An aspartate, set in a loop just past the end of a helix, marks the site considered here on a bacterial acetyltransferase of the GNAT family. The site also takes in parts of two helices, other loops and the target's N-terminus.

The target sequence is: MSYKTVLETPRLVLRPFSLADAAAVAGLAGDALIADTTLNIPHPYLPEMAEKWISGHAEKLATDTEQHFAITEKGSGTLLGACGLIFCFPHQRSELGYWIGKPYWNKGYATETLKALVDYAFLDLNLHRLYAYYFKRNPASGRVMVKAGLKHEGSFPKHLLKNGVFEDVEYCGLLRNDYLLSK

The starting design, a 92-residue minibinder, is: GDSEALLKKISPQQLETIKKTAAENGYDLDDAVPVAVKRLRARGRRIRFFIWKPKKKNVLLVFIFRADDDSDDDSDDGDFSLVAFYVIYKPN

Predicted complex (target, then binder):
Amino acid sequence: MSYKTVLETPRLVLRPFSLADAAAVAGLAGDALIADTTLNIPHPYLPEMAEKWISGHAEKLATDTEQHFAITEKGSGTLLGACGLIFCFPHQRSELGYWIGKPYWNKGYATETLKALVDYAFLDLNLHRLYAYYFKRNPASGRVMVKAGLKHEGSFPKHLLKNGVFEDVEYCGLLRNDYLLSK
Amino acid sequence: GDSEALLKKISPQQLETIKKTAAENGYDLDDAVPVAVKRLRARGRRIRFFIWKPKKKNVLLVFIFRADDDSDDDSDDGDFSLVAFYVIYKPN
Repeated sequence: MSYKTVLETPRLVLRPFSLADAAAVAGLAGDALIADTTLNIPHPYLPEMAEKWISGHAEKLATDTEQHFAITEKGSGTLLGACGLIFCFPHQRSELGYWIGKPYWNKGYATETLKALVDYAFLDLNLHRLYAYYFKRNPASGRVMVKAGLKHEGSFPKHLLKNGVFEDVEYCGLLRNDYLLSK
Repeated sequence: GDSEALLKKISPQQLETIKKTAAENGYDLDDAVPVAVKRLRARGRRIRFFIWKPKKKNVLLVFIFRADDDSDDDSDDGDFSLVAFYVIYKPN
């Protein structure tokens, strides 16, 4: 199986990260609000942490583990955020994840991104099932998932540990058959 | 490195796949040079990165191949399949 590494939408180019992106990643992801509402983004987030993270992406893809995209504005090339898939191919499923830098919120970029990932995962990767989670205290992420076609599936109290706090987590999912029927 | 020496590290089948993949993505490999071949073994899989530089574009083309079978060593034996094609964009 080969991966498609550039995805396009009307306003966005989803492309692999390069090390040249590291400073912008650290600046956007290092905002305390983004770090506070995601599991794996540390605070403070240093450029060298972004470089290490980016440097691992090619191996993760080569081993069928993860695929990561920089979310960029078409034309300008401005970095807006990140998105990706965490694969479990033996069960033909993937987790989806994304974050959008705070200056770019409330412009529909998250929904546009997630729709592109859903299309890619079902049409190009032929997966059976997609899912994503969000912290209950971040309901905007849930609204994005629903707009992208995912359905709320369950609530998991105190499910994930973040900075010494057990977070309530909400899961959304989508089956390939339901996606194809909605076309 | 020496482009001719790097080409010798690429099998004819791999090179054919690289040329086809580049062309499908708008890159003519006759206008590009190989700049690196990297070997990696991870999660029991033999991985090969073939990196090319187009002569007139500020990007790197990265072709990721993976051995079809597991191996105990990092040999070049056996079949490798293309698993990904990256374009690494550089800022101006």

All structures and changes in binding described here are computational predictions, not experimental observations. Each variant is made from the parent sequence, meaning the best design so far, and compared with it.

What does Phe85Tyr+Tyr89Arg do to the starting design?

It scores below the parent sequence and is dropped. Both changes lie in the binder's fourth strand, where one adds a hydroxyl to a ring and the other trades a ring for a positive charge. Neither design can be placed reliably on the target, so contacts cannot explain the difference.

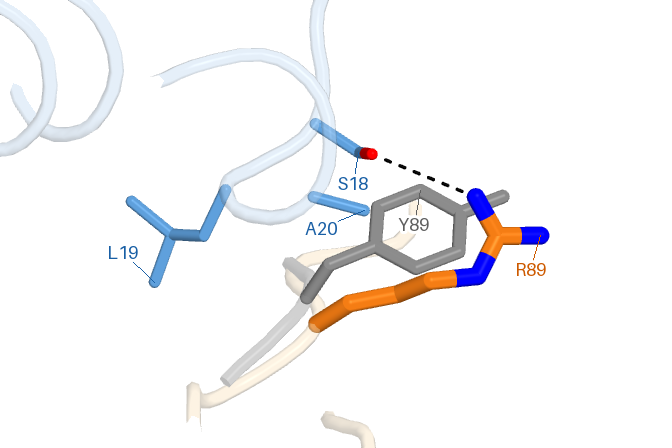
Tyr89Arg near target Ser18, Leu19 and Ala20, with the old binder laid onto the new pose, the old side chain gray, the new one orange and target residues blue. The close-ups each come from a single predicted structure, whose polar contacts are dashed; the text counts only contacts that most of the models share.

How does Ile47Phe+Tyr86Val fare?

This variant also scores below the parent sequence, which stays as it is. It enlarges a hydrophobic side chain in the binder's second strand and shrinks one in the fourth. The binding geometry is uncertain before and after, leaving the cause open.

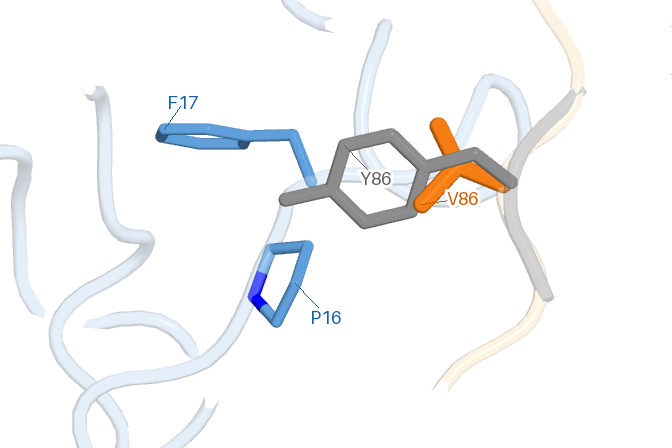
Tyr86Val near target Pro16 and Phe17, with the old binder laid onto the new pose.

What happens with Phe49Leu+Lys90Leu?

The pair scores far above the parent sequence and is carried forward. The binder now takes a well-defined position. Its Leu49, in the second strand, rests against Ala58 and Glu59 of one target helix, while its Leu90, in a loop, meets Leu19 of another. Leucine may fit the first surface better than a bulky ring and suit the second better than a charged lysine, but neither change is tested alone.

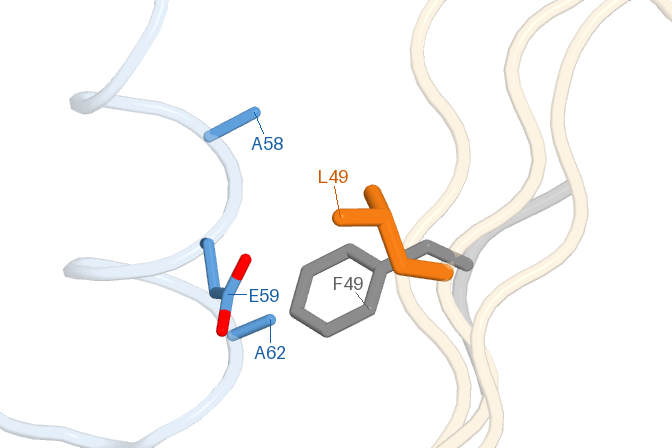
Phe49Leu near target Ala58, Glu59 and Ala62, with the old binder laid onto the new pose.

Does Ile47Thr make a difference?

It scores about level with the parent sequence and is not kept. In the binder's second strand, threonine touches target Ala62 just as isoleucine does, suggesting that a smaller, more polar branched residue is enough here. Meanwhile, binder Arg66 moves its hydrogen bond from the backbone of target Met1 to that of Ala62.

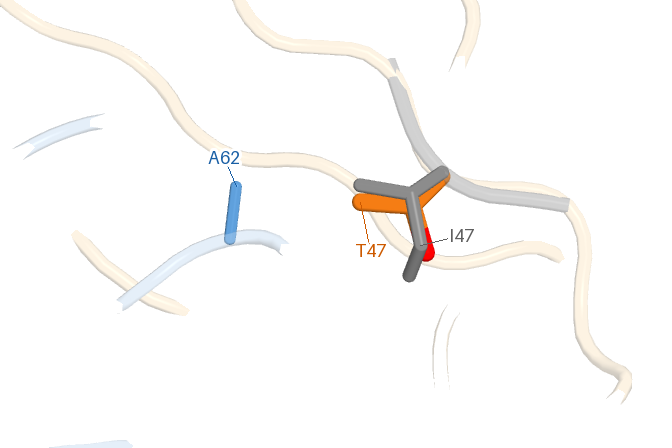
Ile47Thr beside target Ala62.

Where does Arg66Leu+Ile88Leu land?

Far below the parent sequence, so it is discarded. In the parent, binder Arg66 in the third strand forms a salt bridge with target Asp64 and a hydrogen bond to the Met1 backbone, while binder Ile88 lies against target Ser18 and Leu19. The variant has no dependable placement. Leucine can make neither of arginine's polar interactions, a plausible cause that this pair does not isolate.

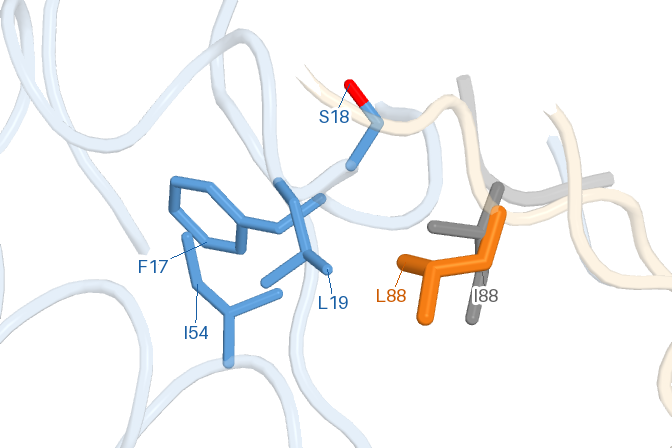
Ile88Leu with target Phe17, Ser18, Leu19 and Ile54.

What is the effect of Ala84Tyr?

This single change scores far below the parent sequence, and alanine stays. Binder Ala84, in the fourth strand, sits against target Tyr3. The new tyrosine reaches both Met1 and Tyr3, but hydrogen bonds disappear between binder Arg66 and target Met1, and between the backbones of binder Val83 and target Tyr3. The large ring probably wedges the target's N-terminus away from those partners.

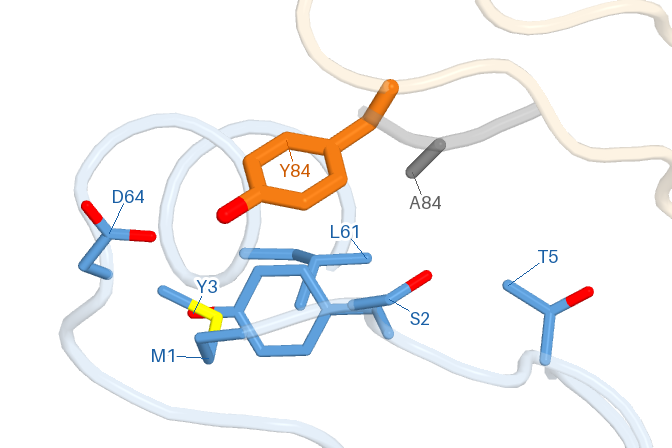
Ala84Tyr among target Met1, Ser2, Tyr3, Thr5, Leu61 and Asp64.

How does Arg41Lys+Leu49Val compare?

It scores far below the parent sequence and is set aside. Binder position 41, in the first strand, only grazes target Thr63 with either residue. At binder position 49, valine gives up leucine's contact with target Ala58 and Glu59 and merely brushes Ala62. Binder Lys38 also loses its salt bridge to target Glu59, and binder Leu90 leaves target Leu19. Valine may be too short to seat the binder, although Arg41Lys could contribute.

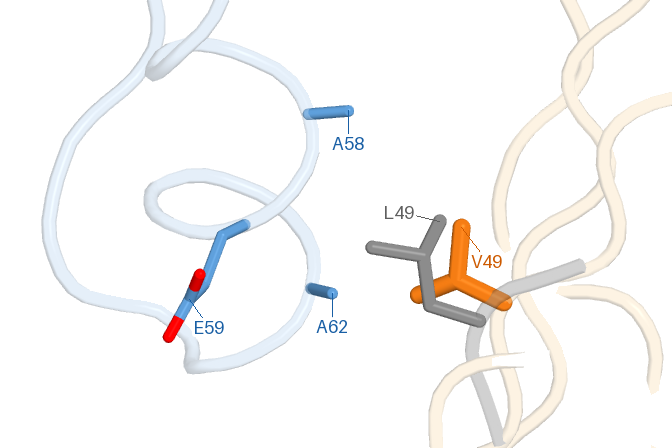
Leu49Val with target Ala58, Glu59 and Ala62.

What comes of Arg41Met+Ala42Leu?

The variant scores far below the parent sequence, and neither change is retained. In the parent's first strand, Arg41 skims target Thr63, and Ala42 nestles against target Thr63 and Asp64. Afterwards, the binder's position is uncertain. Leucine may crowd a space suited to a methyl group, though the lost positive charge could matter too.

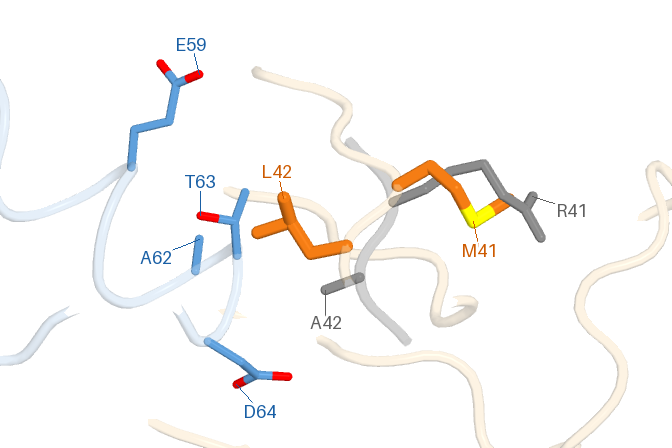
Arg41Met+Ala42Leu near target Glu59, Ala62, Thr63 and Asp64, with the variant laid onto the earlier design's pose.

What about Ile64Phe+Arg66Leu?

It too scores far below the parent sequence and is dropped. Both changes fall in the binder's third strand, where Ile64 contacts target Leu61 and Ala62, and Arg66 engages target Met1 and Asp64. No trustworthy arrangement remains. Both variants carrying Arg66Leu fare this way, which points toward the arginine, but the larger ring may also fit poorly.

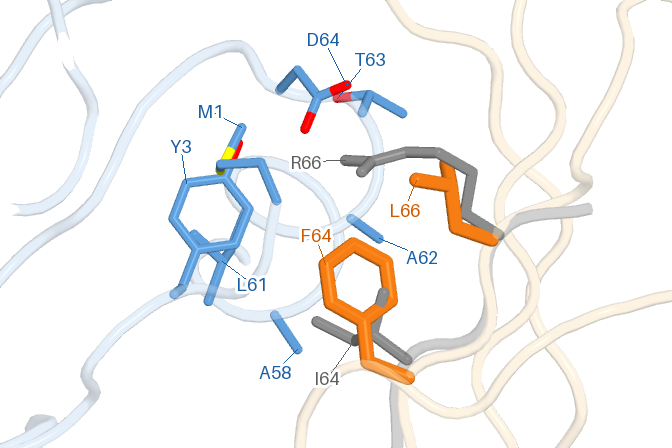
Ile64Phe+Arg66Leu near target Met1, Leu61, Ala62 and Asp64, with the variant laid onto the earlier design's pose.

How does the design respond to Arg43Tyr+Phe85Val?

It falls far below the parent sequence, which is retained. Binder Arg43 reaches from a loop to lie against target Asp64 and Phe89, forming a salt bridge with the aspartate. The backbone of binder Phe85 hydrogen-bonds to target Thr5. The variant cannot be positioned with confidence. Tyrosine cannot replace the charge pairing, a likely cost, though the share due to Phe85Val is unknown.

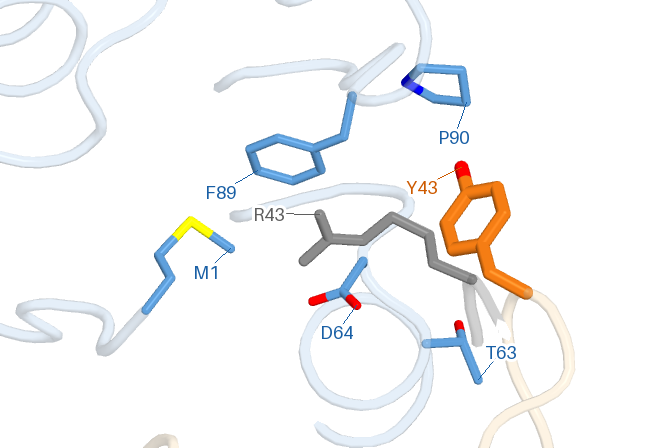
Arg43Tyr with target Met1, Thr63, Asp64, Phe89 and Pro90.

Where does Ile47Phe+Val83Gln stand?

It scores far below the parent sequence and goes no further. In the parent, binder Ile47 touches target Ala62, and binder Val83 in the fourth strand pairs backbone to backbone with target Tyr3. The variant's contacts are unresolved. Phenylalanine may be too large, or glutamine may support the strand less well than beta-branched valine.

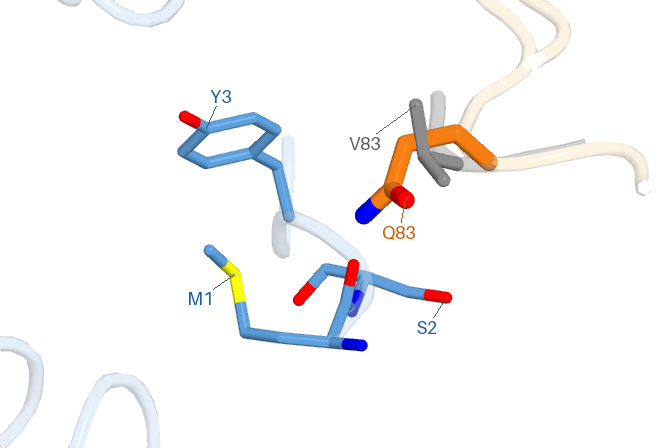
Val83Gln near target Met1, Ser2 and Tyr3, with the variant laid onto the earlier design's pose.

What does Arg43Phe+Pro91Val bring?

The result is far below the parent sequence, so both changes are left behind. The parent's Arg43 pairs with target Asp64, and its Pro91, in the terminal loop, rests on target Leu19 and Ala20. The variant has no settled placement. Again a neutral ring replaces arginine, suggesting that the charge matters, but losing proline's rigidity may also count.

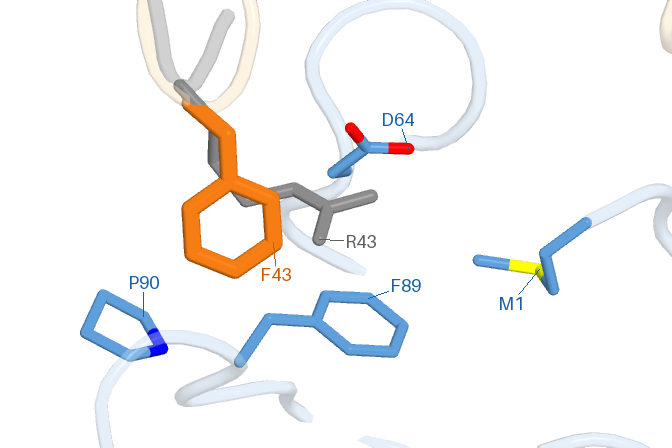
Arg43Phe near target Met1, Asp64, Phe89 and Pro90, with the variant laid onto the earlier design's pose.

How does Phe65Leu do?

It scores above the parent sequence and becomes the new parent. Neither residue at this position in the binder's third strand makes lasting contact with the target. However, binder Val83 now packs against target Tyr3 in addition to their backbone hydrogen bond. The benefit seems indirect, perhaps through an adjustment of the binder's own packing.

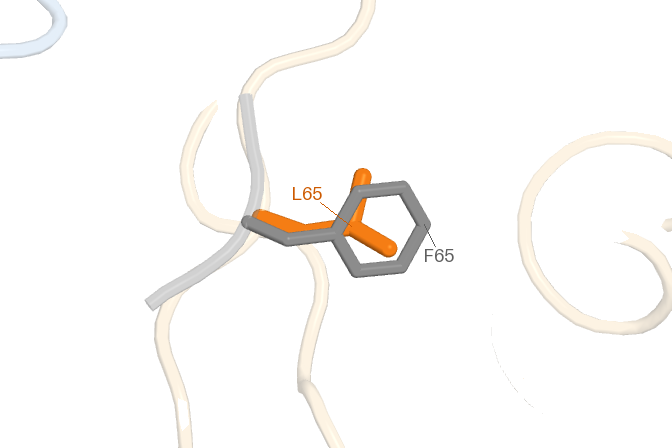
Phe65Leu, with no target residue close enough to be drawn.

What follows from Thr17Ile+Ile88Val?

The variant scores about the same as the parent sequence and is not adopted. Binder position 17, in the second helix, has no consistent target contact either way. In the fourth strand, Val88 keeps isoleucine's contact with target Ser18 and Leu19, so this spot appears to tolerate a smaller aliphatic side chain.

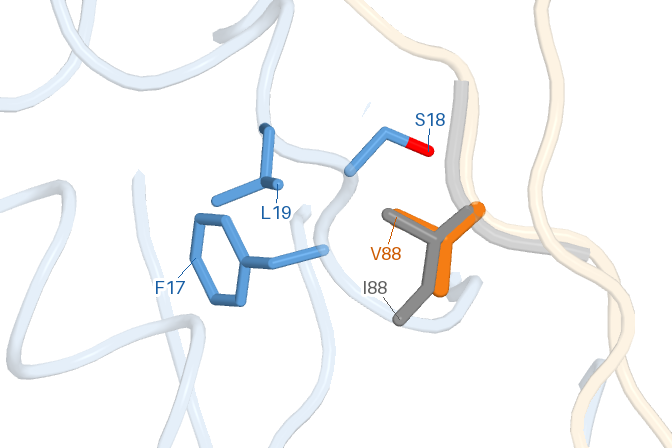
Ile88Val with target Phe17, Ser18 and Leu19.

How does Tyr86Trp+Ile88Leu perform?

It scores roughly even with the parent sequence, which stays in place. In the binder's fourth strand, Tyr86 lies against target Thr5 and Pro16, whereas tryptophan keeps Pro16 and exchanges Thr5 for Ala58 and Leu61. Binder Leu88 preserves the contact with target Ser18 and Leu19. The gains and losses may simply balance.

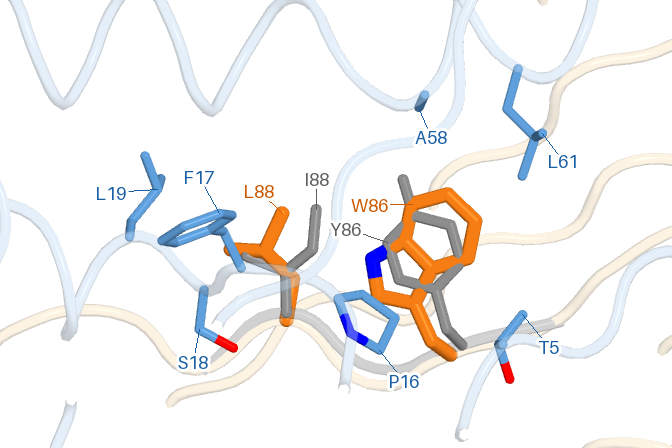
Tyr86Trp+Ile88Leu with target Thr5, Pro16, Phe17, Ser18, Leu19, Ala58 and Leu61.

Which design is best overall?

The one carrying Phe49Leu+Phe65Leu+Lys90Leu scores far above the start and has a confidently predicted interface.

Its sequence is: GDSEALLKKISPQQLETIKKTAAENGYDLDDAVPVAVKRLRARGRRIRLFIWKPKKKNVLLVFILRADDDSDDDSDDGDFSLVAFYVIYLPN

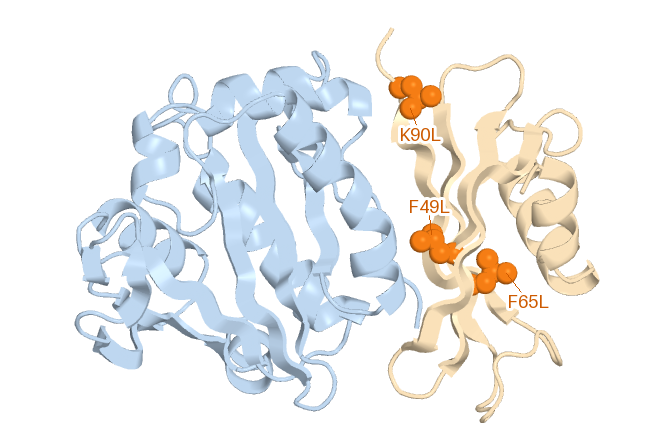
The whole final complex, with the target pale blue, the binder pale orange and side chains that differ from the start as orange spheres.

What does this target want from a binder?

The predictions favor positive charges facing the target's acids: binder Arg43 and Arg66 at Asp64, and binder Lys38 at Glu59. The target stretch from Ala58 to Thr63 takes aliphatic side chains, supplied by binder Leu40, Ala42, Ile47, Leu49 and Ile64, with threonine tolerated at 47.

The backbones of binder Val83, Phe85 and Tyr89 hydrogen-bond to target Tyr3, Thr5 and the Ser18 to Ala20 segment, respectively. Alongside, the predictions favor a small residue at binder position 84 and accept tyrosine or tryptophan at 86. Target Leu19 is covered by binder Leu90, Pro91 and an isoleucine, valine or leucine at 88. Away from the interface, leucine is preferred to phenylalanine at binder position 65.

The clearest thing to avoid is a bulky ring at binder position 84. With less certainty, because the changes come in pairs, the predictions also disfavor replacing the binder's Arg43 or Arg66, shortening its Leu49, or enlarging its Ala42, Ile47 or Ile64.